# Shaping a minibinder for holo-[acyl-carrier-protein] synthase

How can a small protein grip a surface that is both oily and highly charged? At this site on holo-[acyl-carrier-protein] synthase from Alphaproteobacteria, aromatic side chains lie among arginines. Covering the rings releases water, but burying a charge without a partner is costly.

Target sequence: MIIGIGSDLCDIRRIEDALVRFGERFERRCFTEGERAKAAGRADKAGTLAKRFAAKEACSKALGTGINGIHWHDMEILNAESGRPELRLTGAALRLLEGLLPAGHEAHIHLSLTDEHPLAQAFVVIEARPRA

Starting binder, 71 residues: NNEPIIREIRSLARQLHALREAGKEGAEYDRLLQQVYDLYDKYGKNDELLDLAVDVIILFRLGTVAMDVLN

Here is the predicted structure of the unmutated complex.
């Protein structure tokens, strides 16, 4: 069953401006080491980070917290071997998700990313499935 | 002494939050955000000021969801 949905639009130009003004401090505040490594050296670095930022915003909306008690680093966007984006929760975000699950259920997080300059867009669906 | 500047940035963050809550993310909102940028540009060699300004910009320029920067 679906237990949460969230979406977000992120203006890539605003991410670029934050990179110019704040540099590594901005990157480290919002993105995990793995996410920064993935974005490093890419011609589309700002777009890559903007999609990840949008994904984290969408995820926090899908969790229904809005905000409190989770951190940007509790959410990590990864790529499967197919290239498909995936979202991994840790720490407080994971504990919050686990608290939302019905007994005997496990969470499945679905993530879709797209961009059309200047916008990056993310959709997150959180699904609870009975454990096998 | 950065305490007056930190208090000013926190005051700006509270005003930005109030405008967002009111659905007023227009010209006044943009002006307040510019003041945060201006304070960063003027005083931004201090790590505490940098961290606070970055958090405010992340929340109110980039984000749509408030985080624990206001407390």
């Amino acid at each position: 069953m679906i237990i949460g949905i969230g979406s977000d639009l992120c203006d890539i130009r605003r991410i670029e401006d934050a990179l110019v003004r704040f540099g590594e401090r901005f990157e480290r505040r919002c993105f995990t080491e793995g996410e920064r490594a993935k974005a490093a050296g890419r011609a589309d670095k700002a777009g890559t980070l903007a999609k990840r930022f949008a994904a984290k915003e969408a995820c926090s909306k899908a969790l229904g917290t809005g905000i409190n008690g989770i951190h940007w680093h509790d959410m990590e966007i990864l790529n499967a071997e197919s290239g498909r984006p995936e979202l991994r929760l840790t720490g407080a975000a994971l504990r919050l998700l686990e608290g939302l699950l019905p007994a005997g259920h496990e969470a499945h997080i679905h993530l879709s990313l797209t961009d059309e300059h200047p916008l990056a867009q993310a959709f997150v669906v959180i699904e609870a499935r009975p454990r096998a | 002494n950065n305490e007056p500047i930190i208090r000013e940035i926190r005051s700006l963050a509270r005003q930005l939050h109030a405008l967002r809550e009111a659905g007023k993310e227009g010209a006044e909102y943009d002006r307040l955000l510019q003041q945060v940028y201006d304070l960063y540009d003027k005083y931004g060699k201090n790590d505490e000021l940098l961290d606070l300004a970055v958090d405010v910009i992340i929340l109110f320029r980039l984000g749509t969801v408030a985080m624990d920067v206001l407390n």

All structures and binding outcomes here come from prediction, not measurement.

Each step makes one swap in the parent sequence, meaning the best binder so far. A swap is carried forward only if it improves predicted binding.

## The end of helix 3 and the tail

Q: Is glutamine in place of Met67 predicted to impair binding to the target?

A: No; predicted binding is left intact. In the binder's tail, the loop after helix 3, methionine rests against target Ile67 and Trp72. Glutamine keeps only the isoleucine contact, suggesting that reaching the tryptophan from here adds little.

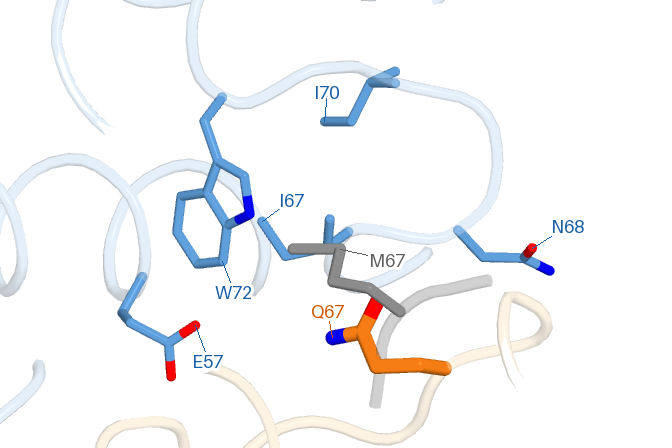
Glutamine (orange) in place of binder Met67 (gray), with target Glu57, Ile67, Asn68, Ile70 and Trp72 in blue. These views use one predicted model apiece and draw its polar contacts as dashes; some don't hold up in repeat predictions, and the text doesn't count them.

Q: Is methionine in place of Leu62 expected to make the binder stickier?

A: No, binding is expected to stay about the same. This helix 3 leucine nestles among target Arg14, Ile15, Phe26 and Phe53. Methionine also reaches target Ala18, while binder Ile58 loses touch with target Arg29. Either oily side chain seems to suit the pocket.

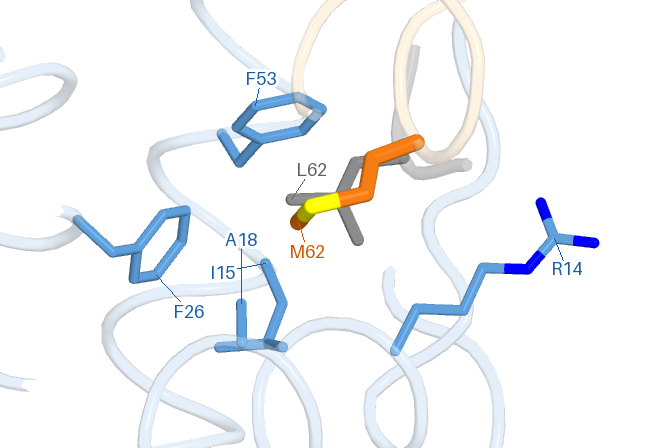
Methionine in place of Leu62, with target Arg14, Ile15, Ala18, Phe26 and Phe53.

Q: Is leucine in place of Val65 predicted to strengthen binding?

A: No, the swap is modelled as neutral. In the tail, leucine keeps valine's packing against target Glu57, Lys61 and Gly66 and adds target Ile67, while binder Leu50 picks up target Phe22. A backbone hydrogen bond to target Glu57 disappears, perhaps cancelling those gains.

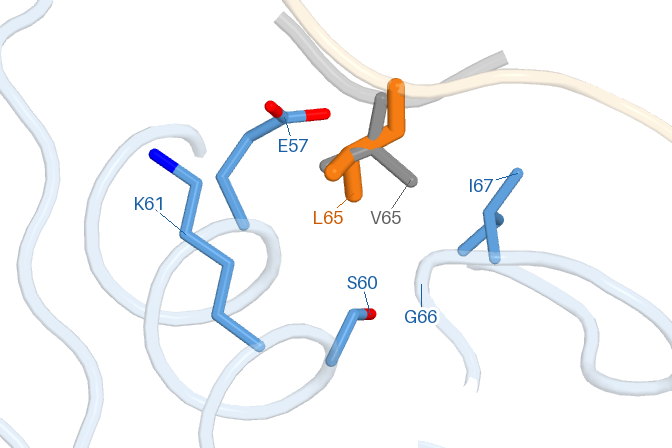
Leucine in place of Val65, with target Glu57, Lys61, Gly66 and Ile67.

Q: Does isoleucine in place of Leu62 reduce the binder's computed affinity?

A: No, it raises the computed affinity, and Ile62 enters the parent sequence. Both isomers touch target Arg14, Ile15, Phe26 and Phe53, so the contacts do not explain the gain. Branching closer to the backbone may simply fit this pocket better.

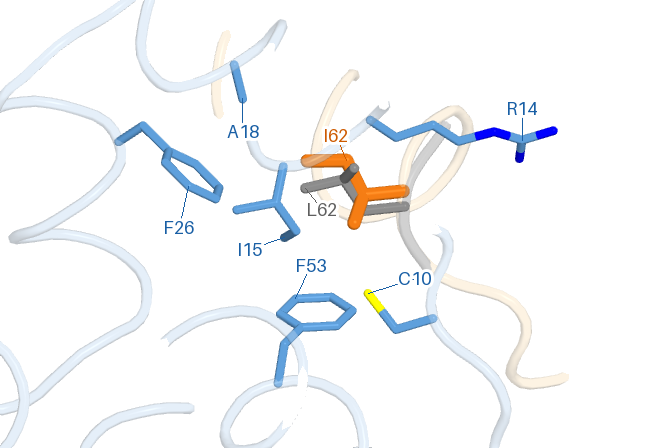
Isoleucine in place of Leu62, with target Arg14, Ile15, Phe26 and Phe53.

Q: Does asparagine in place of Arg61 strengthen or weaken the modelled complex?

A: It weakens the modelled complex. This helix 3 arginine lies against target Arg14 and makes a backbone hydrogen bond to it, bringing positive charges close together. Asparagine keeps both interactions and removes the apparent repulsion, which leaves the loss unexplained.

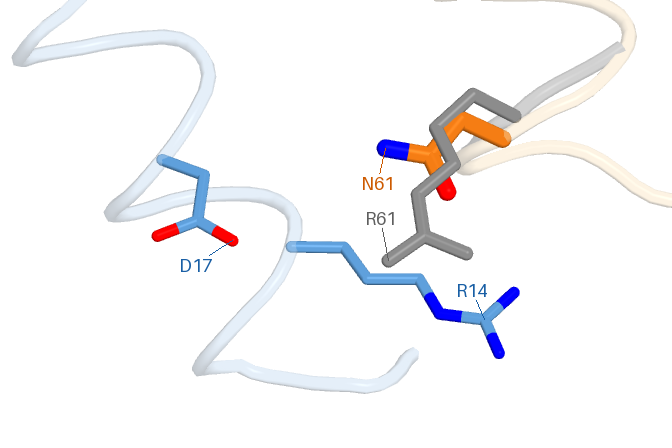
Asparagine in place of Arg61, with target Arg14 and Asp17.

Q: Is leucine in place of Arg61 predicted to impair binding?

A: Yes, predicted binding is impaired. Leucine also preserves the packing and backbone hydrogen bond with target Arg14. Since leucine sits comfortably in helices, asparagine's poor helix-forming tendency is unlikely to be the whole story here.

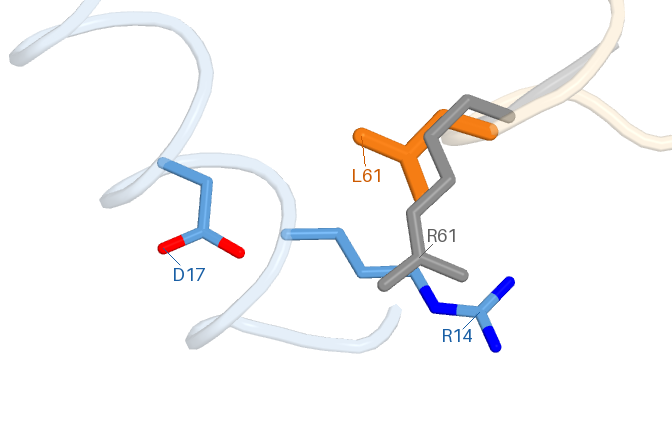
Leucine in place of Arg61, with target Arg14 and Asp17.

Q: Is serine in place of Ile62 expected to make the binder stickier?

A: No, it is expected to be far less sticky. Isoleucine fills the space between target Arg14, Ile15, Phe26 and Phe53. With serine, the binder cannot be placed reliably, so its contacts are unknown. A small polar group is presumably a poor match for this largely oily pocket.

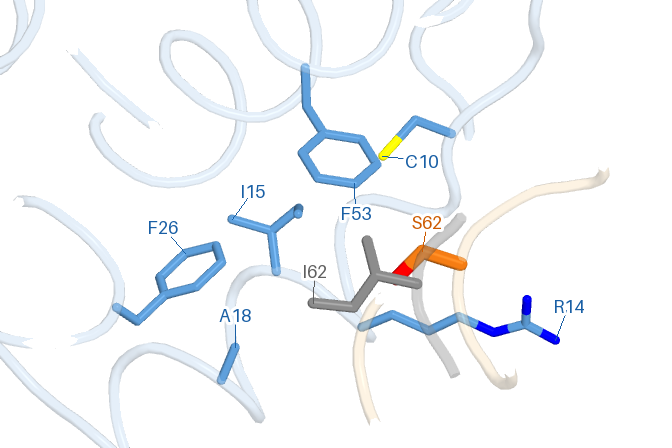
Serine in place of Ile62, with target Arg14, Ile15, Phe26 and Phe53.

## The middle of helix 3

Q: Is threonine in place of Ile58 predicted to strengthen binding?

A: Yes, stronger binding is predicted, and Thr58 is carried forward. Isoleucine touches target Phe26, Arg29, Cys30, Phe53 and Trp72, of which threonine retains Cys30, Phe53 and Trp72. Binder Val54 now reaches target Phe26, although binder Val65 stops packing against target Glu57. The smaller side chain may let the helix settle more comfortably.

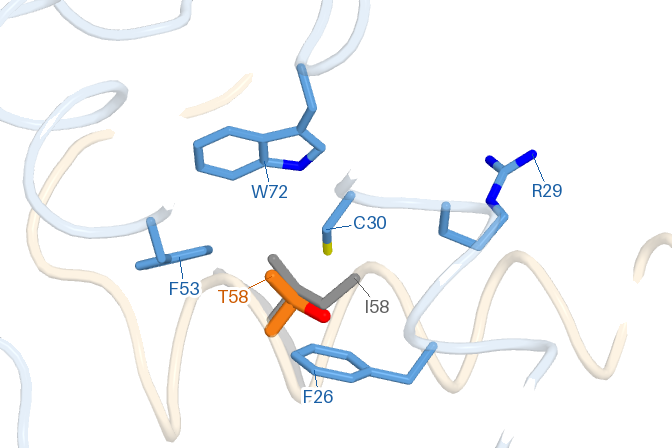
Threonine in place of Ile58, with target Phe26, Arg29, Cys30, Phe53 and Trp72.

Q: Does valine in place of Leu59 reduce the computed affinity?

A: No, computed affinity stays much as it is. Leucine only grazes target Ile67 and Trp72, and valine brushes just the tryptophan. In the tail, binder Val65 regains target Glu57 and binder Leu70 meets target Ile67, without evident benefit. Position 59 appears peripheral.

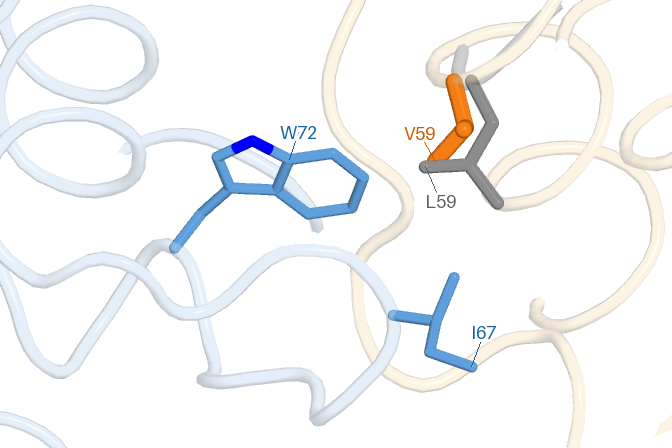
Valine in place of Leu59, with target Ile67 and Trp72.

## The start of helix 3 and the target's arginines

Q: Does leucine in place of Asp47 strengthen or weaken the modelled complex?

A: It greatly weakens the modelled complex. Aspartate forms a salt bridge with target Arg25, whereas leucine hardly reaches that residue and offers no opposite charge. The ion pair probably anchors this end of the helix.

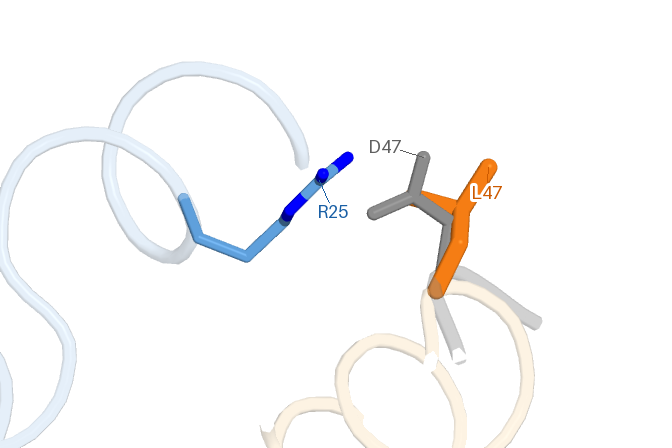
Leucine in place of Asp47, with target Arg25.

Q: Is glycine in place of Asp55 predicted to impair binding?

A: Yes, predicted binding suffers. The aspartate's salt bridge to target Arg29 vanishes, and binder Asp51 and Val54 lose their hold on that arginine too. A hydrogen bond gained between binder Tyr40 and the backbone of target Arg21 apparently cannot compensate. Glycine may also loosen the helix.

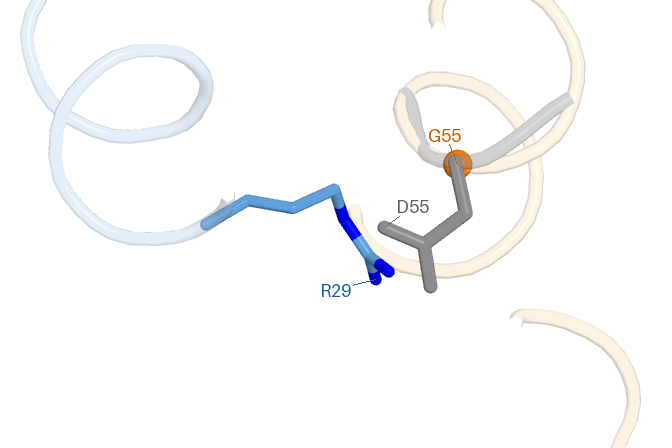
Glycine in place of Asp55, with target Arg29.

Q: Is alanine in place of Leu50 expected to make the binder stickier?

A: Yes, it is expected to be stickier, and Ala50 joins the parent sequence. Like leucine, alanine touches target Arg25. Binder Asp51 gains a salt bridge to target Arg28 and binder Val65 meets target Glu57 again, while binder Val54 leaves target Arg29. Less bulk may give the neighbouring charges room to pair.

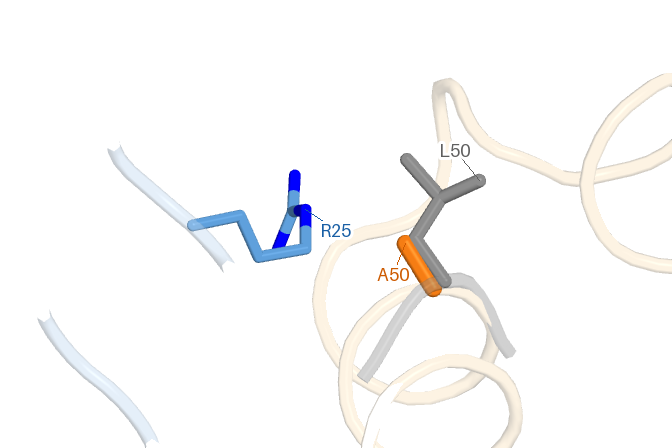
Alanine in place of Leu50, with target Arg25.

Q: Is aspartate in place of Ala50 predicted to strengthen binding?

A: No, it is predicted to weaken it. Aspartate adds a salt bridge to the existing contact with target Arg25, and packing grows elsewhere around target Arg21 and Arg29. However, binder Asp51 loses its bridge to target Arg28. Of the residues tried at position 50, only alanine comes with that bridge, which may explain its advantage.

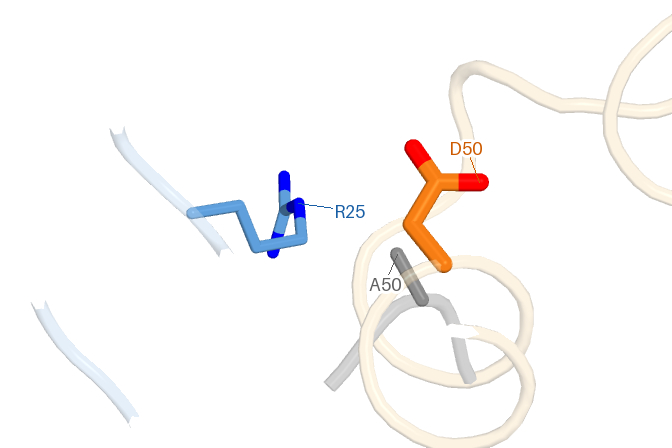
Aspartate in place of Ala50, with target Arg25.

## Where helix 3 meets the tail

Q: Does histidine in place of Thr64 reduce the computed affinity?

A: No, computed affinity is essentially unchanged. This loop threonine hydrogen-bonds to target Glu57 and Lys61, while histidine keeps only a backbone bond to the glutamate. The side-chain bonds may be worth little more than bonds to water.

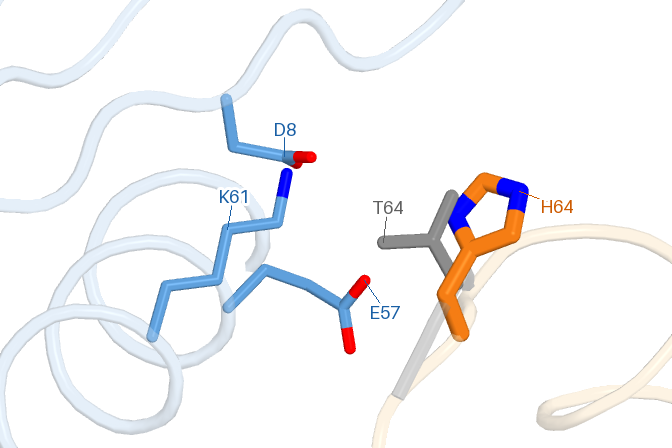
Histidine in place of Thr64, with target Asp8, Glu57 and Lys61.

Q: Does isoleucine in place of Arg61 strengthen or weaken the modelled complex?

A: The modelled complex is much weaker. Packing and the backbone hydrogen bond with target Arg14 persist, but binder Thr64 loses its hydrogen bond to target Lys61. That bond looks dispensable in the previous step, so the contacts explain little. Arginine's long, polar-tipped chain may suit this spot, with branching near the backbone an extra handicap for isoleucine.

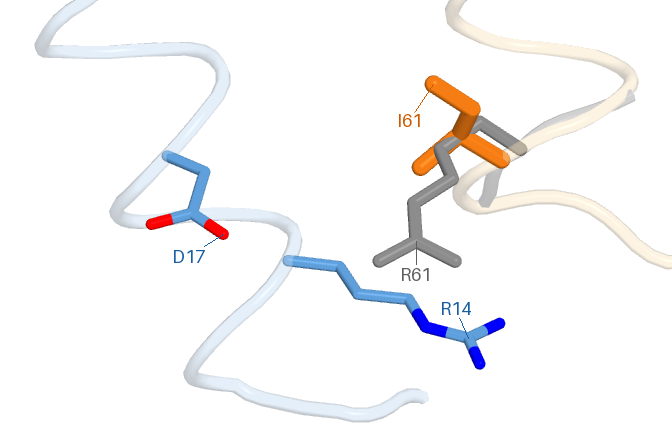
Isoleucine in place of Arg61, with target Arg14 and Asp17.

## Along the binding face

Q: Is glutamate in place of Asp51 predicted to impair binding?

A: Yes, predicted binding is impaired. From helix 3, aspartate forms salt bridges with target Arg25, Arg28 and Arg29 and also packs against the last. Glutamate, with the same charge but one more methylene, merely skims target Arg25. The placement of the charge seems to matter as well as its sign.

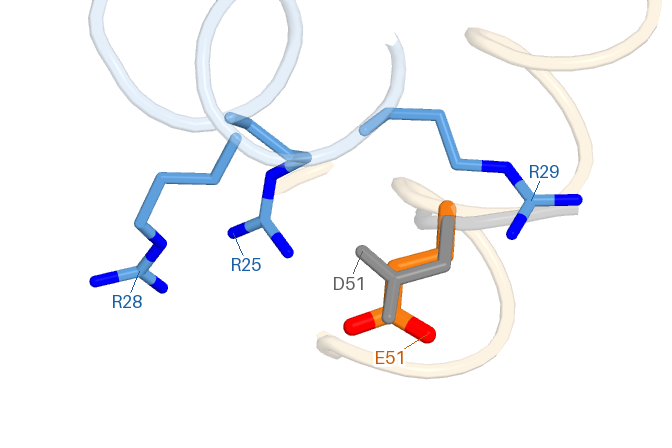
Glutamate in place of Asp51, with target Arg25, Arg28 and Arg29.

Q: Is tryptophan in place of Thr58 expected to make the binder stickier?

A: No, it is expected to be much less sticky. Tryptophan keeps threonine's contacts with target Cys30, Phe53 and Trp72, reaches target Lys56 and hydrogen-bonds to target Glu57. Binder Val54 and Asp55 gain contacts too. Yet binder Asp51 loses its bridge to target Arg28, and binder Thr64 loses a hydrogen bond to target Glu57. The bulky ring probably shifts the helix from its preferred seat.

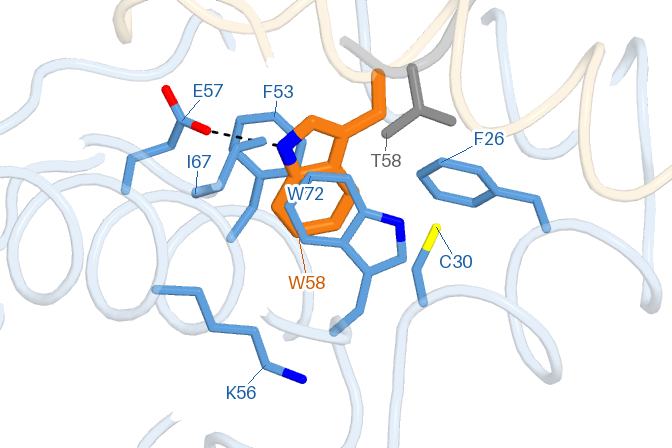
Tryptophan in place of Thr58, with target Cys30, Phe53, Lys56, Glu57 and Trp72.

Q: Is lysine in place of Asp68 predicted to strengthen binding?

A: No, the predicted effect is neutral. This tail aspartate makes only glancing contact with target Asn68 and Gly69, and lysine finds no lasting partner. The position probably lies too far out for its charge to matter.

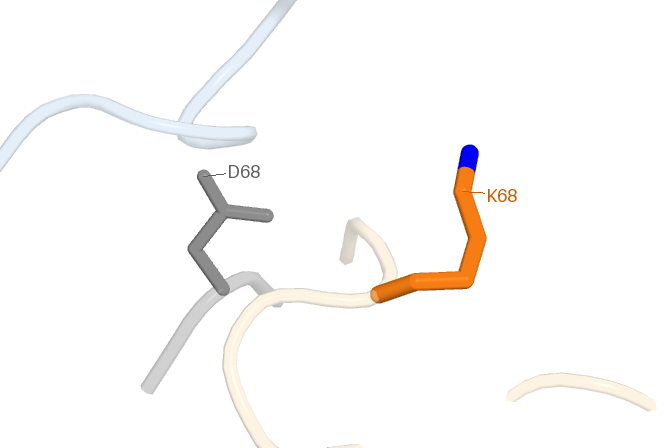
Lysine in place of Asp68, with the old binder laid onto the new pose and no target residue near enough to draw.

## The assembled interface

The best design combines alanine in place of Leu50, threonine in place of Ile58 and isoleucine in place of Leu62. Its predicted binding is far better than that of the starting binder, and its interface is modelled with confidence.

Final binder: NNEPIIREIRSLARQLHALREAGKEGAEYDRLLQQVYDLYDKYGKNDELADLAVDVITLFRIGTVAMDVLN

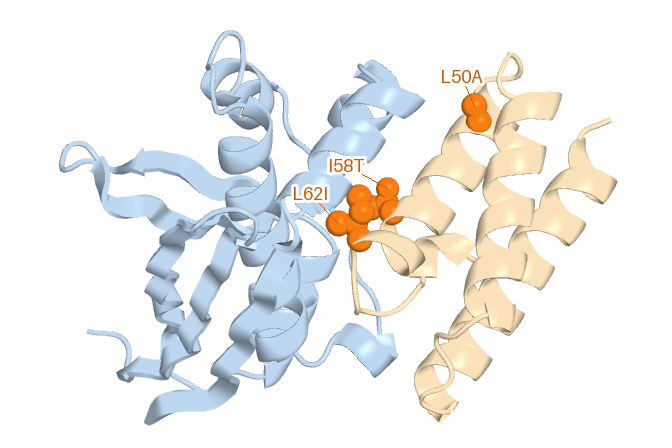
The whole final complex, with the target pale blue, the binder pale orange and side chains that differ from the start as orange spheres.

## What this target wants from a binder

The predictions favor an interface carried by helix 3, acidic at one end and hydrophobic toward the other. Binder Asp47 pairs with target Arg25, binder Asp55 with target Arg29, and binder Asp51 with both of these and target Arg28. Binder position 62 calls for an oily side chain against target Ile15, Phe26 and Phe53, with isoleucine the best of those tried.

Small residues are favored at binder positions 50 and 58, namely alanine and threonine. Arginine is preferred at 61 despite the nearby target Arg14. Binder Tyr37 and Tyr40 on helix 2 join binder Val54 and Ile57 in covering target Phe22, though no swap tests them. The swaps tried at 59 and in the tail make little predicted difference.

The predictions argue against removing the binder's acids at 47 or 55, lengthening the one at 51, or adding one at 50. They also disfavor a bulky ring at 58, a small polar residue at 62, and asparagine, leucine or especially isoleucine at 61.